The target is a transposase IS200-like domain-containing protein from Bacteroidota.

Target sequence (residues written without a prefix): MFITCNSLQNGRNFTATIHQWKQCLTDNRCKDIIIECLQSMVHNKQLELNAFAIMNNHVHIIWQPLGVYPPAQIHSFFTNFTGKQIKNILALHQPTLLEELRFKNLNRVYQIWK

Starting antibody Fv (heavy chain H:, light chain L:, each numbered sequentially): VH: QVQLKESGPGLVAPSQSLSITCTVSGFSLSFLSVNWVRQPPGKGLEWLGMIRRSGDTGYNSALKSRLSISKDNSKSQVFLKMNSLHTDDTARYYCARSRLNSNDYWGQGTTLTVSS VL: DIQMTQSPASLSASVGETVTITCRASGNINNVLAWYQQKQGKSPQLLVYYADYLADGVPSRFSGSGSGTQYSLKINSLQPEDFGSYYCQHGDYYPSTFGGGTKLEIK

Predicted structure:
């Protein structure tokens, strides 16, 4: 799914990939979390959104972080927020897939984004 | 302009059922979630449940057996139903828009009194 | 389910003072925490989302902080309009939980 929201001219490329390229985003609830996060970040003036595409194992986003927030903080917000929510969705609906993402030697610690 | 407005019966007898309608404008229920929150007189806020854009629902585990949340996207309405009312259910009931798991716009609330 | 323990339950302060309200979660909530202000007879208003981001239109004298299980709302240089009740809230996909509230009163 590819959506163009604004001109691409001043956008910065951002790509996030699911750990081990697992197909964690096949469930539309996971895609909805990503869309809701992006919509909210635009509404809260954290960024302007130029375009995005959500694949089953990664996302491509072209965005412009707004100057009140450093770009690294915007990246961290997106990955931390969506990662937590996707983990919760997988725990309820695809627990076997979630278990494939567990850190060895750490109970209940999962890596969603690479 | 985002608005939410609750409409309910005001006064209900114990053991009866509650039905409250939240009418929204300025956003689409196809894109954003709605929470229900209540506040007994002089007390704190209590989350009741939510309905997400997808139609998925979640409920307060202590109240889950008595609650039902649904919506009609085309009418911009969210519905809260609660069965088997007690006097302890007397409260102001709010609907609120959810964004990033936070309630950024709230209705004015509607008061429910459960009394004989 | 995550429980939120908010403290203090009530607080008296003078205009111009700085106050801090805290919430402790029963488990790690990864900064998914909001703060609300509720003035007497009014609906709650969002102050802070995701632990430390100010909602649109909120004065910069408000700030949120914390991580893991411990979170705080700080109000610098209290103004007369800041008195009222304050609530924290955690909610991920579901369920959601509010703290017990803090009543901030003028001294």
């Amino acid at each position: 799914m590819f959506i163009t929201c604004n001109s691409l001219q001043n956008g910065r490329n951002f790509t996030a990939t699911i750990h081990q390229w697992k197909q964690c985003l096949t469930d539309n609830r996971c895609k909805d979390i990503i869309i809701e996060c992006l919509q909210s970040m635009v509404h809260n003036k954290q960024l302007e959104l130029n375009a995005f595409a959500i694949m089953n194992n990664h996302v491509h986003i072209i965005w412009q972080p707004l100057g009140v927030y450093p770009p690294a903080q915007i990246h961290s917000f997106f990955t931390n927020f969506t990662g937590k929510q996707i983990k919760n969705i997988l725990a309820l609906h695809q627990p076997t897939l979630l278990e494939e993402l567990r850190f060895k030697n750490l109970n209940r610690v999962y890596q969603i984004w690479k | 302009q985002v608005q939410l407005k609750e409409s309910g019966p005001g006064l209900v007898a114990p053991s009866q059922s509650l039905s409250i309608t939240c009418t929204v404008s300025g956003f689409s229920l196809s894109f954003l979630s709605v929470n229900w929150v209540r506040q007994p007189p002089g007390k704190g806020l209590e989350w009741l449940g939510m309905i997400r854009r997808s139609g998925d629902t979640g409920y307060n585990s202590a109240l889950k057996s008595r609650l039902s949340i649904s919506k009609d996207n085309s009418k911009s309405q969210v519905f809260l139903k609660m069965n088997s009312l007690h006097t302890d259910d007397t409260a102001r009931y709010y609907c609120a828009r959810s964004r990033l798991n936070s309630n950024d716009y709230w209705g004015q609330g509607t008061t429910l009194t459960v009394s004989s | 389910d995550i429980q939120m323990t908010q403290s203090p339950a009530s607080l008296s302060a003078s205009v111009g003072e700085t106050v801090t309200i805290t919430c402790r979660a029963s488990g790690n909530i990864n900064n998914v925490l909001a703060w609300y202000q509720q003035k007497q007879g009014k609906s709650p208003q969002l102050l802070v989302y995701y632990a430390d981001y100010l909602a649109d239109g909120v004065p910069s004298r408000f700030s949120g902080s914390g991580s893991g299980t411990q979170y705080s709302l700080k109000i610098n240089s209290l103004q007369p309009e800041d008195f009222g009740s304050y609530y924290c809230q955690h909610g991920d996909y579901y369920p959601s939980t509010f703290g017990g509230g803090t009543k901030l009163e003028i001294k």

All structures and effects here are computed predictions, and none has been confirmed by experiment.

## Step 1

H:Arg53 in CDR-H2 forms a salt bridge with Asp32, while L:Tyr93 in CDR-L3 rests against Ile33 and Ile89. What do H:Arg53→Asn and L:Tyr93→Phe do together?

Result: The predicted effect is negative, and no reliable pose emerges. Losing a charge pair or a hydroxyl could be responsible. The starting design remains the reference.

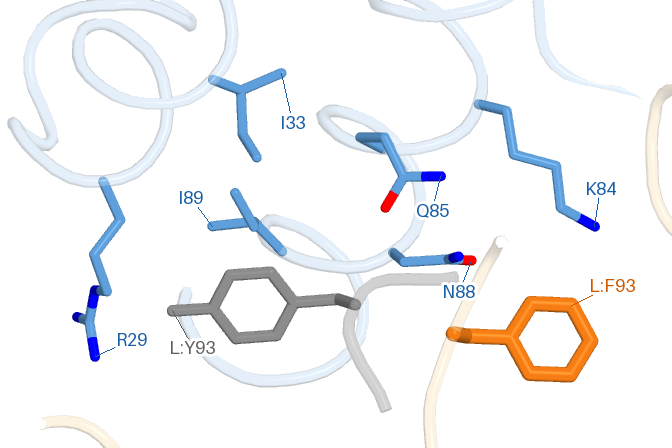
L:Tyr93→Phe, overlaid on the reference pose near Ile33 and Ile89, with the old side chain gray, the new one orange and target residues blue. The close-ups each come from a single predicted structure, whose polar contacts are dashed; the description keeps to bonds found in a majority of the models.

## Step 2

In CDR-H3, H:Ser98 has no stable contact and H:Asn101 touches Phe81; in CDR-L1, L:Asn30 touches Lys84. What follows from H:Ser98→Gly, H:Asn101→Phe and L:Asn30→Asp?

Result: The trio is expected to enhance affinity and becomes the reference. H:Phe101 reaches Ile33, Phe81 and Gln85, L:Asp30 adds a salt bridge to Lys84, and H:Gly98 stays out of contact. Fuller hydrophobic packing and charge pairing may both contribute.

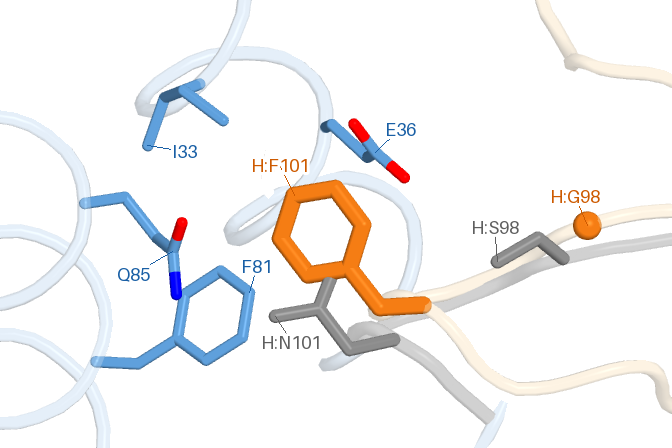
H:Asn101→Phe and H:Ser98→Gly with Ile33, Glu36, Phe81 and Gln85.

## Step 3

H:Phe31 in CDR-H1 grazes Gln39, and L:Val32 in CDR-L1 grazes Gln85. Do H:Phe31→Leu and L:Val32→Asn matter?

Result: They are predicted to improve binding, and both are kept. H:Leu31 still grazes Gln39, while L:Asn32 brushes Phe81, Lys84 and Gln85. An amide may suit these partly polar surroundings, but such light contacts explain little.

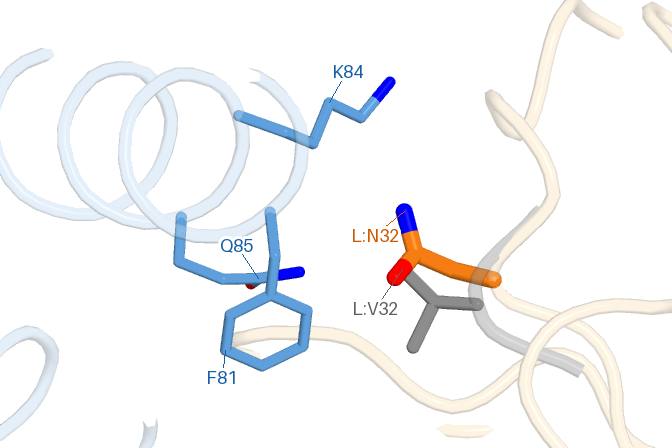
L:Val32→Asn beside Phe81, Lys84 and Gln85.

## Step 4

H:Asp56 in CDR-H2 lies against Arg29. How does H:Asp56→Tyr fare?

Result: It is expected to reduce affinity sharply and is dropped. Tyrosine still touches Arg29, and H:Arg53 and H:Leu100 even gain contacts. Negative charge beside the arginine probably matters more than extra packing.

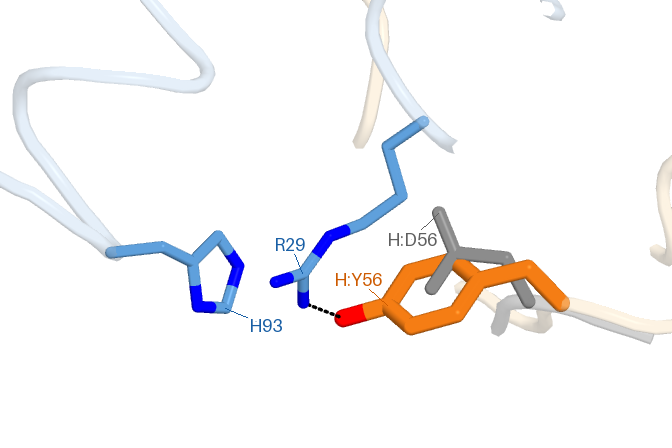
H:Asp56→Tyr with Arg29 and His93.

## Step 5

H:Arg52 in CDR-H2 touches Ile33 and pairs with Glu36. L:Tyr93 now contacts Asn88 and Ile89, hydrogen-bonds to His93 and makes a backbone hydrogen bond with Gln85. What about H:Arg52→Ser with L:Tyr93→Asp?

Result: The predicted effect is strongly negative, so the reference stands. H:Ser52 loses hold of the target, L:Asp93 pairs with Lys87, and the binder shifts, bringing H:Arg53 to Glu36. The new salt bridges apparently cannot replace what the two large side chains provided.

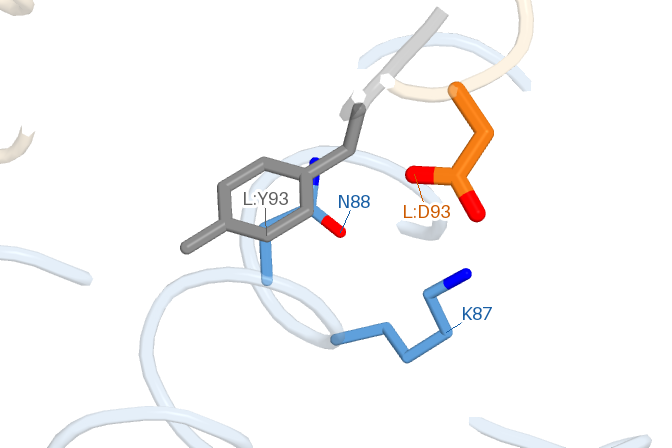
L:Tyr93→Asp near Lys87 and Asn88, with the old binder overlaid on the new pose.

## Step 6

H:Leu100 in CDR-H3 and L:Tyr50 in CDR-L2 both press on Phe77 and Phe81, and the leucine also meets Ser40. What happens with H:Leu100→His and L:Tyr50→Leu?

Result: This pair is predicted to impair binding severely and is discarded. In a shifted pose, H:His100 hydrogen-bonds to Ser40 and touches His43, both of which H:Arg99 loses, while L:Leu50 keeps only Phe81. Neither new residue covers Phe77, a plausible cost in hydrophobic packing.

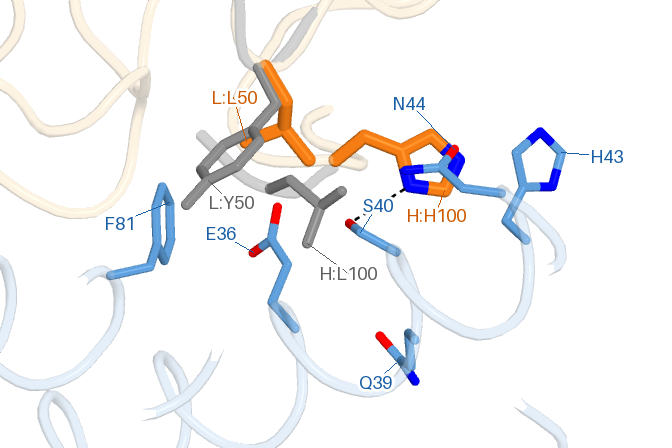
H:Leu100→His and L:Tyr50→Leu near Ser40, His43 and Phe81, with the old binder overlaid on the new pose.

## Step 7

H:Ser54 in CDR-H2 only skims Asp32. Does H:Ser54→Phe make a difference?

Result: Predicted binding is essentially unchanged, and serine stays. The ring settles against Asn28 and Asp32, polar partners that probably offer it little.

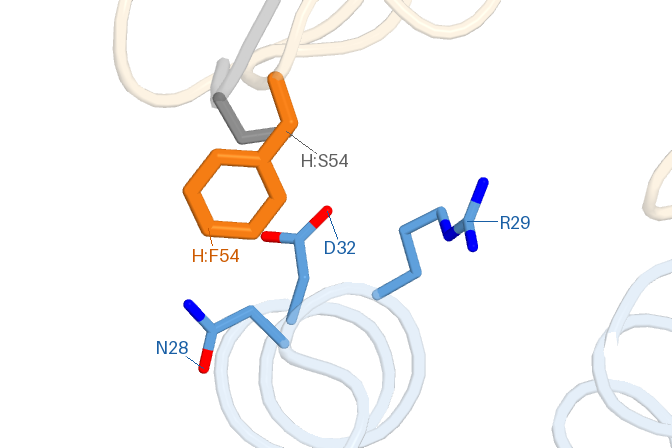
H:Ser54→Phe with Asn28, Arg29 and Asp32.

## Step 8

H:Leu100 covers Phe77 and Phe81, and L:Asp92 in CDR-L3 hydrogen-bonds to Asn88. What comes of H:Leu100→Thr with L:Asp92→Thr?

Result: A large drop in affinity is expected, with no dependable pose, and neither substitution is kept. Threonine shortens the hydrophobic reach at one site and removes a charge at the other; either could be the cause.

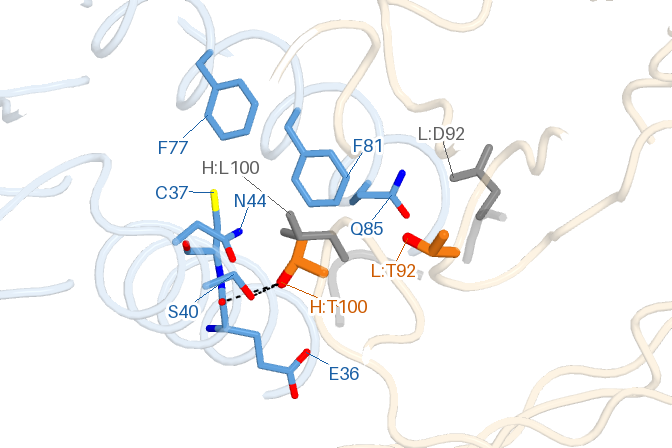
H:Leu100→Thr and L:Asp92→Thr with target residues including Ser40, Phe77, Phe81 and Gln85.

## Step 9

H:Leu32 in CDR-H1 makes no lasting contact with the target. What does H:Leu32→Ile do?

Result: The predicted effect is positive, giving a new reference. Isoleucine makes no lasting contact either, so any explanation is indirect; its different branching might help shape the loop.

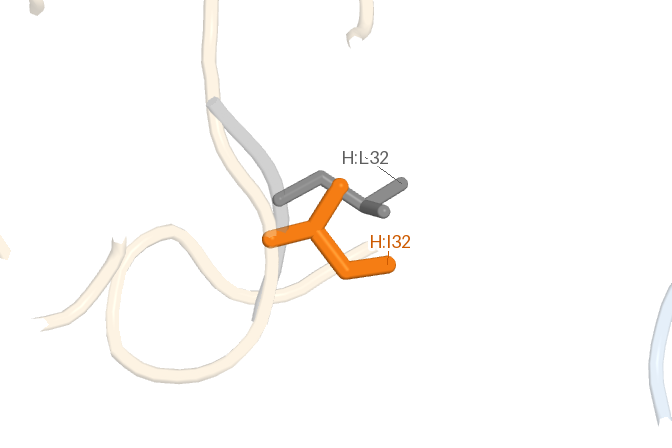
H:Leu32→Ile, with no target residue near enough to draw.

## Step 10

L:Tyr50 lies on Phe77 and Phe81, while L:Gly91 in CDR-L3 brushes Gln85. How do L:Tyr50→Phe and L:Gly91→Glu fare?

Result: Together they are predicted to impair binding greatly, and the reference holds. L:Phe50 retains both aromatic partners and adds Asn80, while L:Glu91 still only brushes Gln85. Elsewhere, the hydrogen bond from L:Tyr53 to Gln73 disappears. A charged side chain may be hard to accommodate in glycine's place, though this is not tested alone.

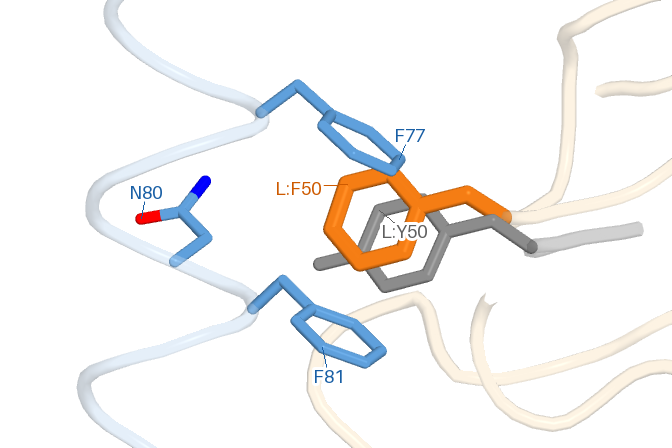
L:Tyr50→Phe with Phe77, Asn80 and Phe81.

## Step 11

H:Arg52 now hydrogen-bonds to the backbone of Arg29 as well as pairing with Glu36. What is the effect of H:Arg52→Ile?

Result: Affinity is expected to fall, so arginine stays. Isoleucine finds no stable partner, and H:Asp56 loses Arg29. As with serine in step 5, a shorter, uncharged residue seems unable to do arginine's job.

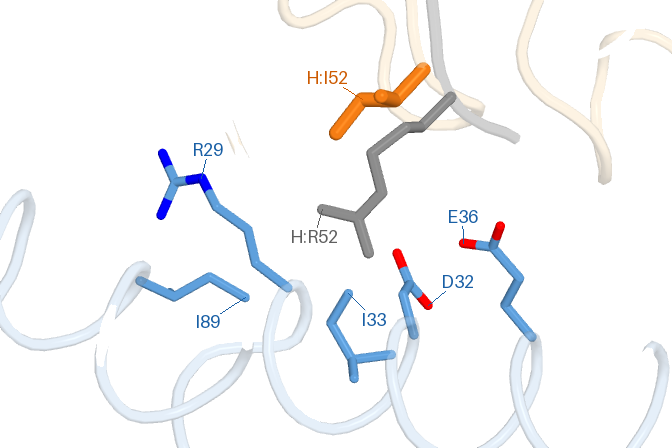
H:Arg52→Ile with Arg29, Asp32, Ile33, Glu36 and Ile89.

## Step 12

L:Tyr50 sets its ring against Phe77 and Phe81. What happens with L:Tyr50→Met?

Result: The predicted effect is neutral, and tyrosine is retained. Methionine reaches both phenylalanines, suggesting that hydrophobic coverage matters more than a ring or hydroxyl. This also points toward L:Glu91 as the trouble in step 10.

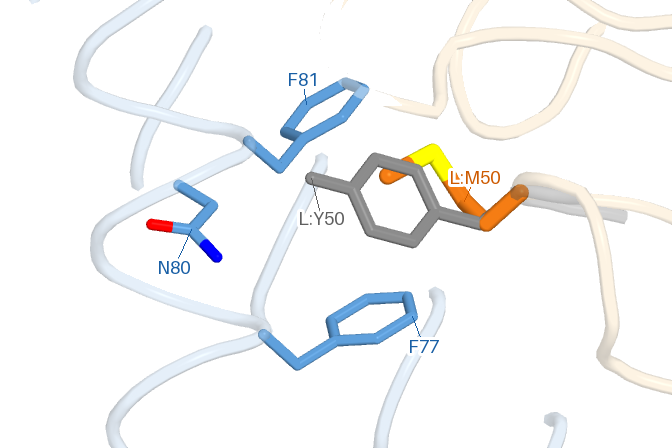
L:Tyr50→Met with Phe77, Asn80 and Phe81.

## Step 13

L:Asp92 hydrogen-bonds to Asn88 and, in the starting design, also pairs with Lys84. How does the similarly shaped amide of L:Asp92→Asn compare?

Result: The substitution is predicted to impair binding severely, yields no trustworthy pose and is dropped. Asparagine can still form hydrogen bonds, so the likely loss is negative charge near Lys84. The same loss could account for step 8.

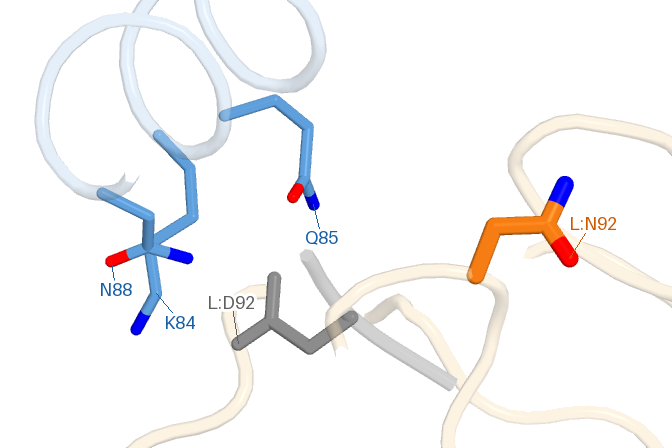
L:Asp92→Asn, overlaid on the reference pose beside Lys84, Gln85 and Asn88.

## Step 14

H:Phe101 sits against Ile33, Phe81 and Gln85, and L:Asp30 forms a salt bridge with Lys84. What do H:Phe101→Met and L:Asp30→Thr bring?

Result: The predicted effect is strongly negative, the pose is uncertain, and the reference is unchanged. The ring and the charge introduced in step 2 vanish together, so either or both may be needed.

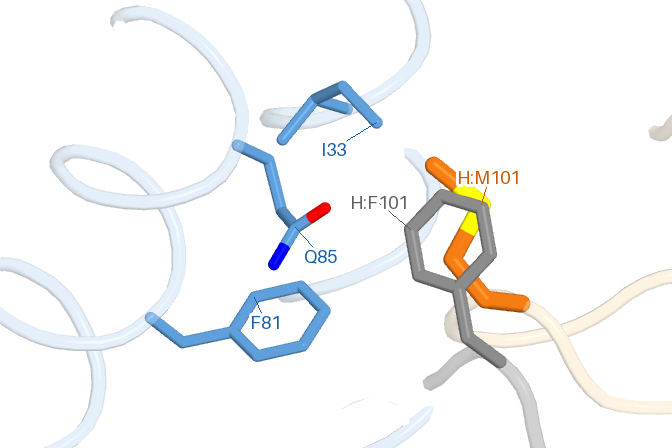
H:Phe101→Met with Ile33, Phe81 and Gln85.

## Step 15

H:Ser33 in CDR-H1 has no stable contact, H:Arg53 pairs with Asp32, and L:Ile29 in CDR-L1 grazes Lys84. What follows from H:Ser33→Asp, H:Arg53→Ser and L:Ile29→Leu?

Result: These are expected to reduce affinity greatly and are set aside, with no reliable pose to inspect. Removing a positive charge and adding a negative one may suit Asp32 and Glu36 poorly, though the three effects cannot be separated.

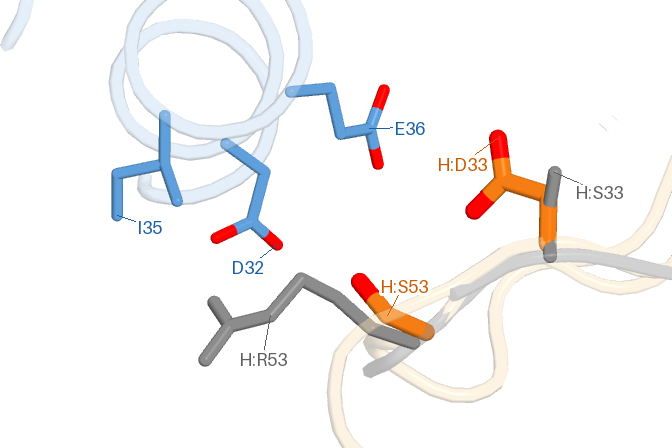
H:Arg53→Ser and H:Ser33→Asp, overlaid on the reference pose near Asp32, Ile35 and Glu36.

## Step 16

H:Leu100 contacts Ser40, Phe77 and Phe81. How does H:Leu100→Met fare?

Result: Predicted binding stays about the same, and leucine remains. Methionine keeps all three contacts, probably because it offers similar nonpolar bulk, which histidine and threonine do not.

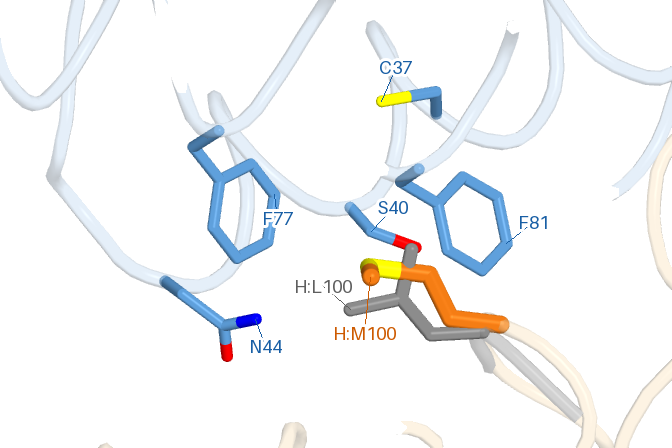
H:Leu100→Met with Cys37, Ser40, Asn44, Phe77 and Phe81.

## What the target favors

The best design is the reference from step 9, carrying H:Phe31→Leu, H:Leu32→Ile, H:Ser98→Gly, H:Asn101→Phe, L:Asn30→Asp and L:Val32→Asn. It is predicted to bind far better than the start, with a confidently modelled interface.

Final sequence: VH: QVQLKESGPGLVAPSQSLSITCTVSGFSLSLISVNWVRQPPGKGLEWLGMIRRSGDTGYNSALKSRLSISKDNSKSQVFLKMNSLHTDDTARYYCARGRLFSNDYWGQGTTLTVSS VL: DIQMTQSPASLSASVGETVTITCRASGNIDNNLAWYQQKQGKSPQLLVYYADYLADGVPSRFSGSGSGTQYSLKINSLQPEDFGSYYCQHGDYYPSTFGGGTKLEIK

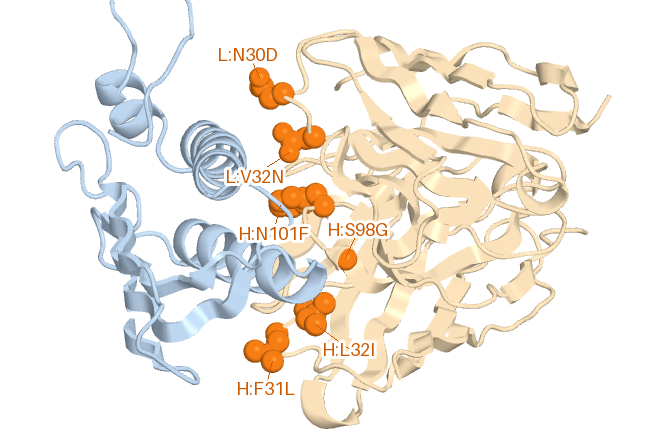
The final complex, with the target pale blue, the binder pale orange and side chains that differ from the start as orange spheres.

The predictions favor hydrophobic cover for the target's helical patch at Phe77 and Phe81: leucine or methionine at H:100, and tyrosine or methionine at L:50. H:Phe101 extends that cover to Ile33, though it is never tested alone.

Around this patch they favor complementary charges, with H:Arg52 facing Glu36, H:Asp56 beside Arg29 and L:Asp92 near Lys84 and Asn88. H:Arg53 at Asp32, L:Asp30 at Lys84 and L:Tyr93 at Ile89 and His93 also appear worth keeping, on evidence from combined substitutions. The unvaried H:Arg99, L:Tyr49 and L:Tyr53 complete the interface at His43, Asn44 and Gln73, respectively.

The changes to avoid, by these predictions, are neutralizing those charges and, less certainly, putting polar residues at H:100 or glutamate at L:91. An added ring against polar surface brings no predicted gain, even when it makes new contacts.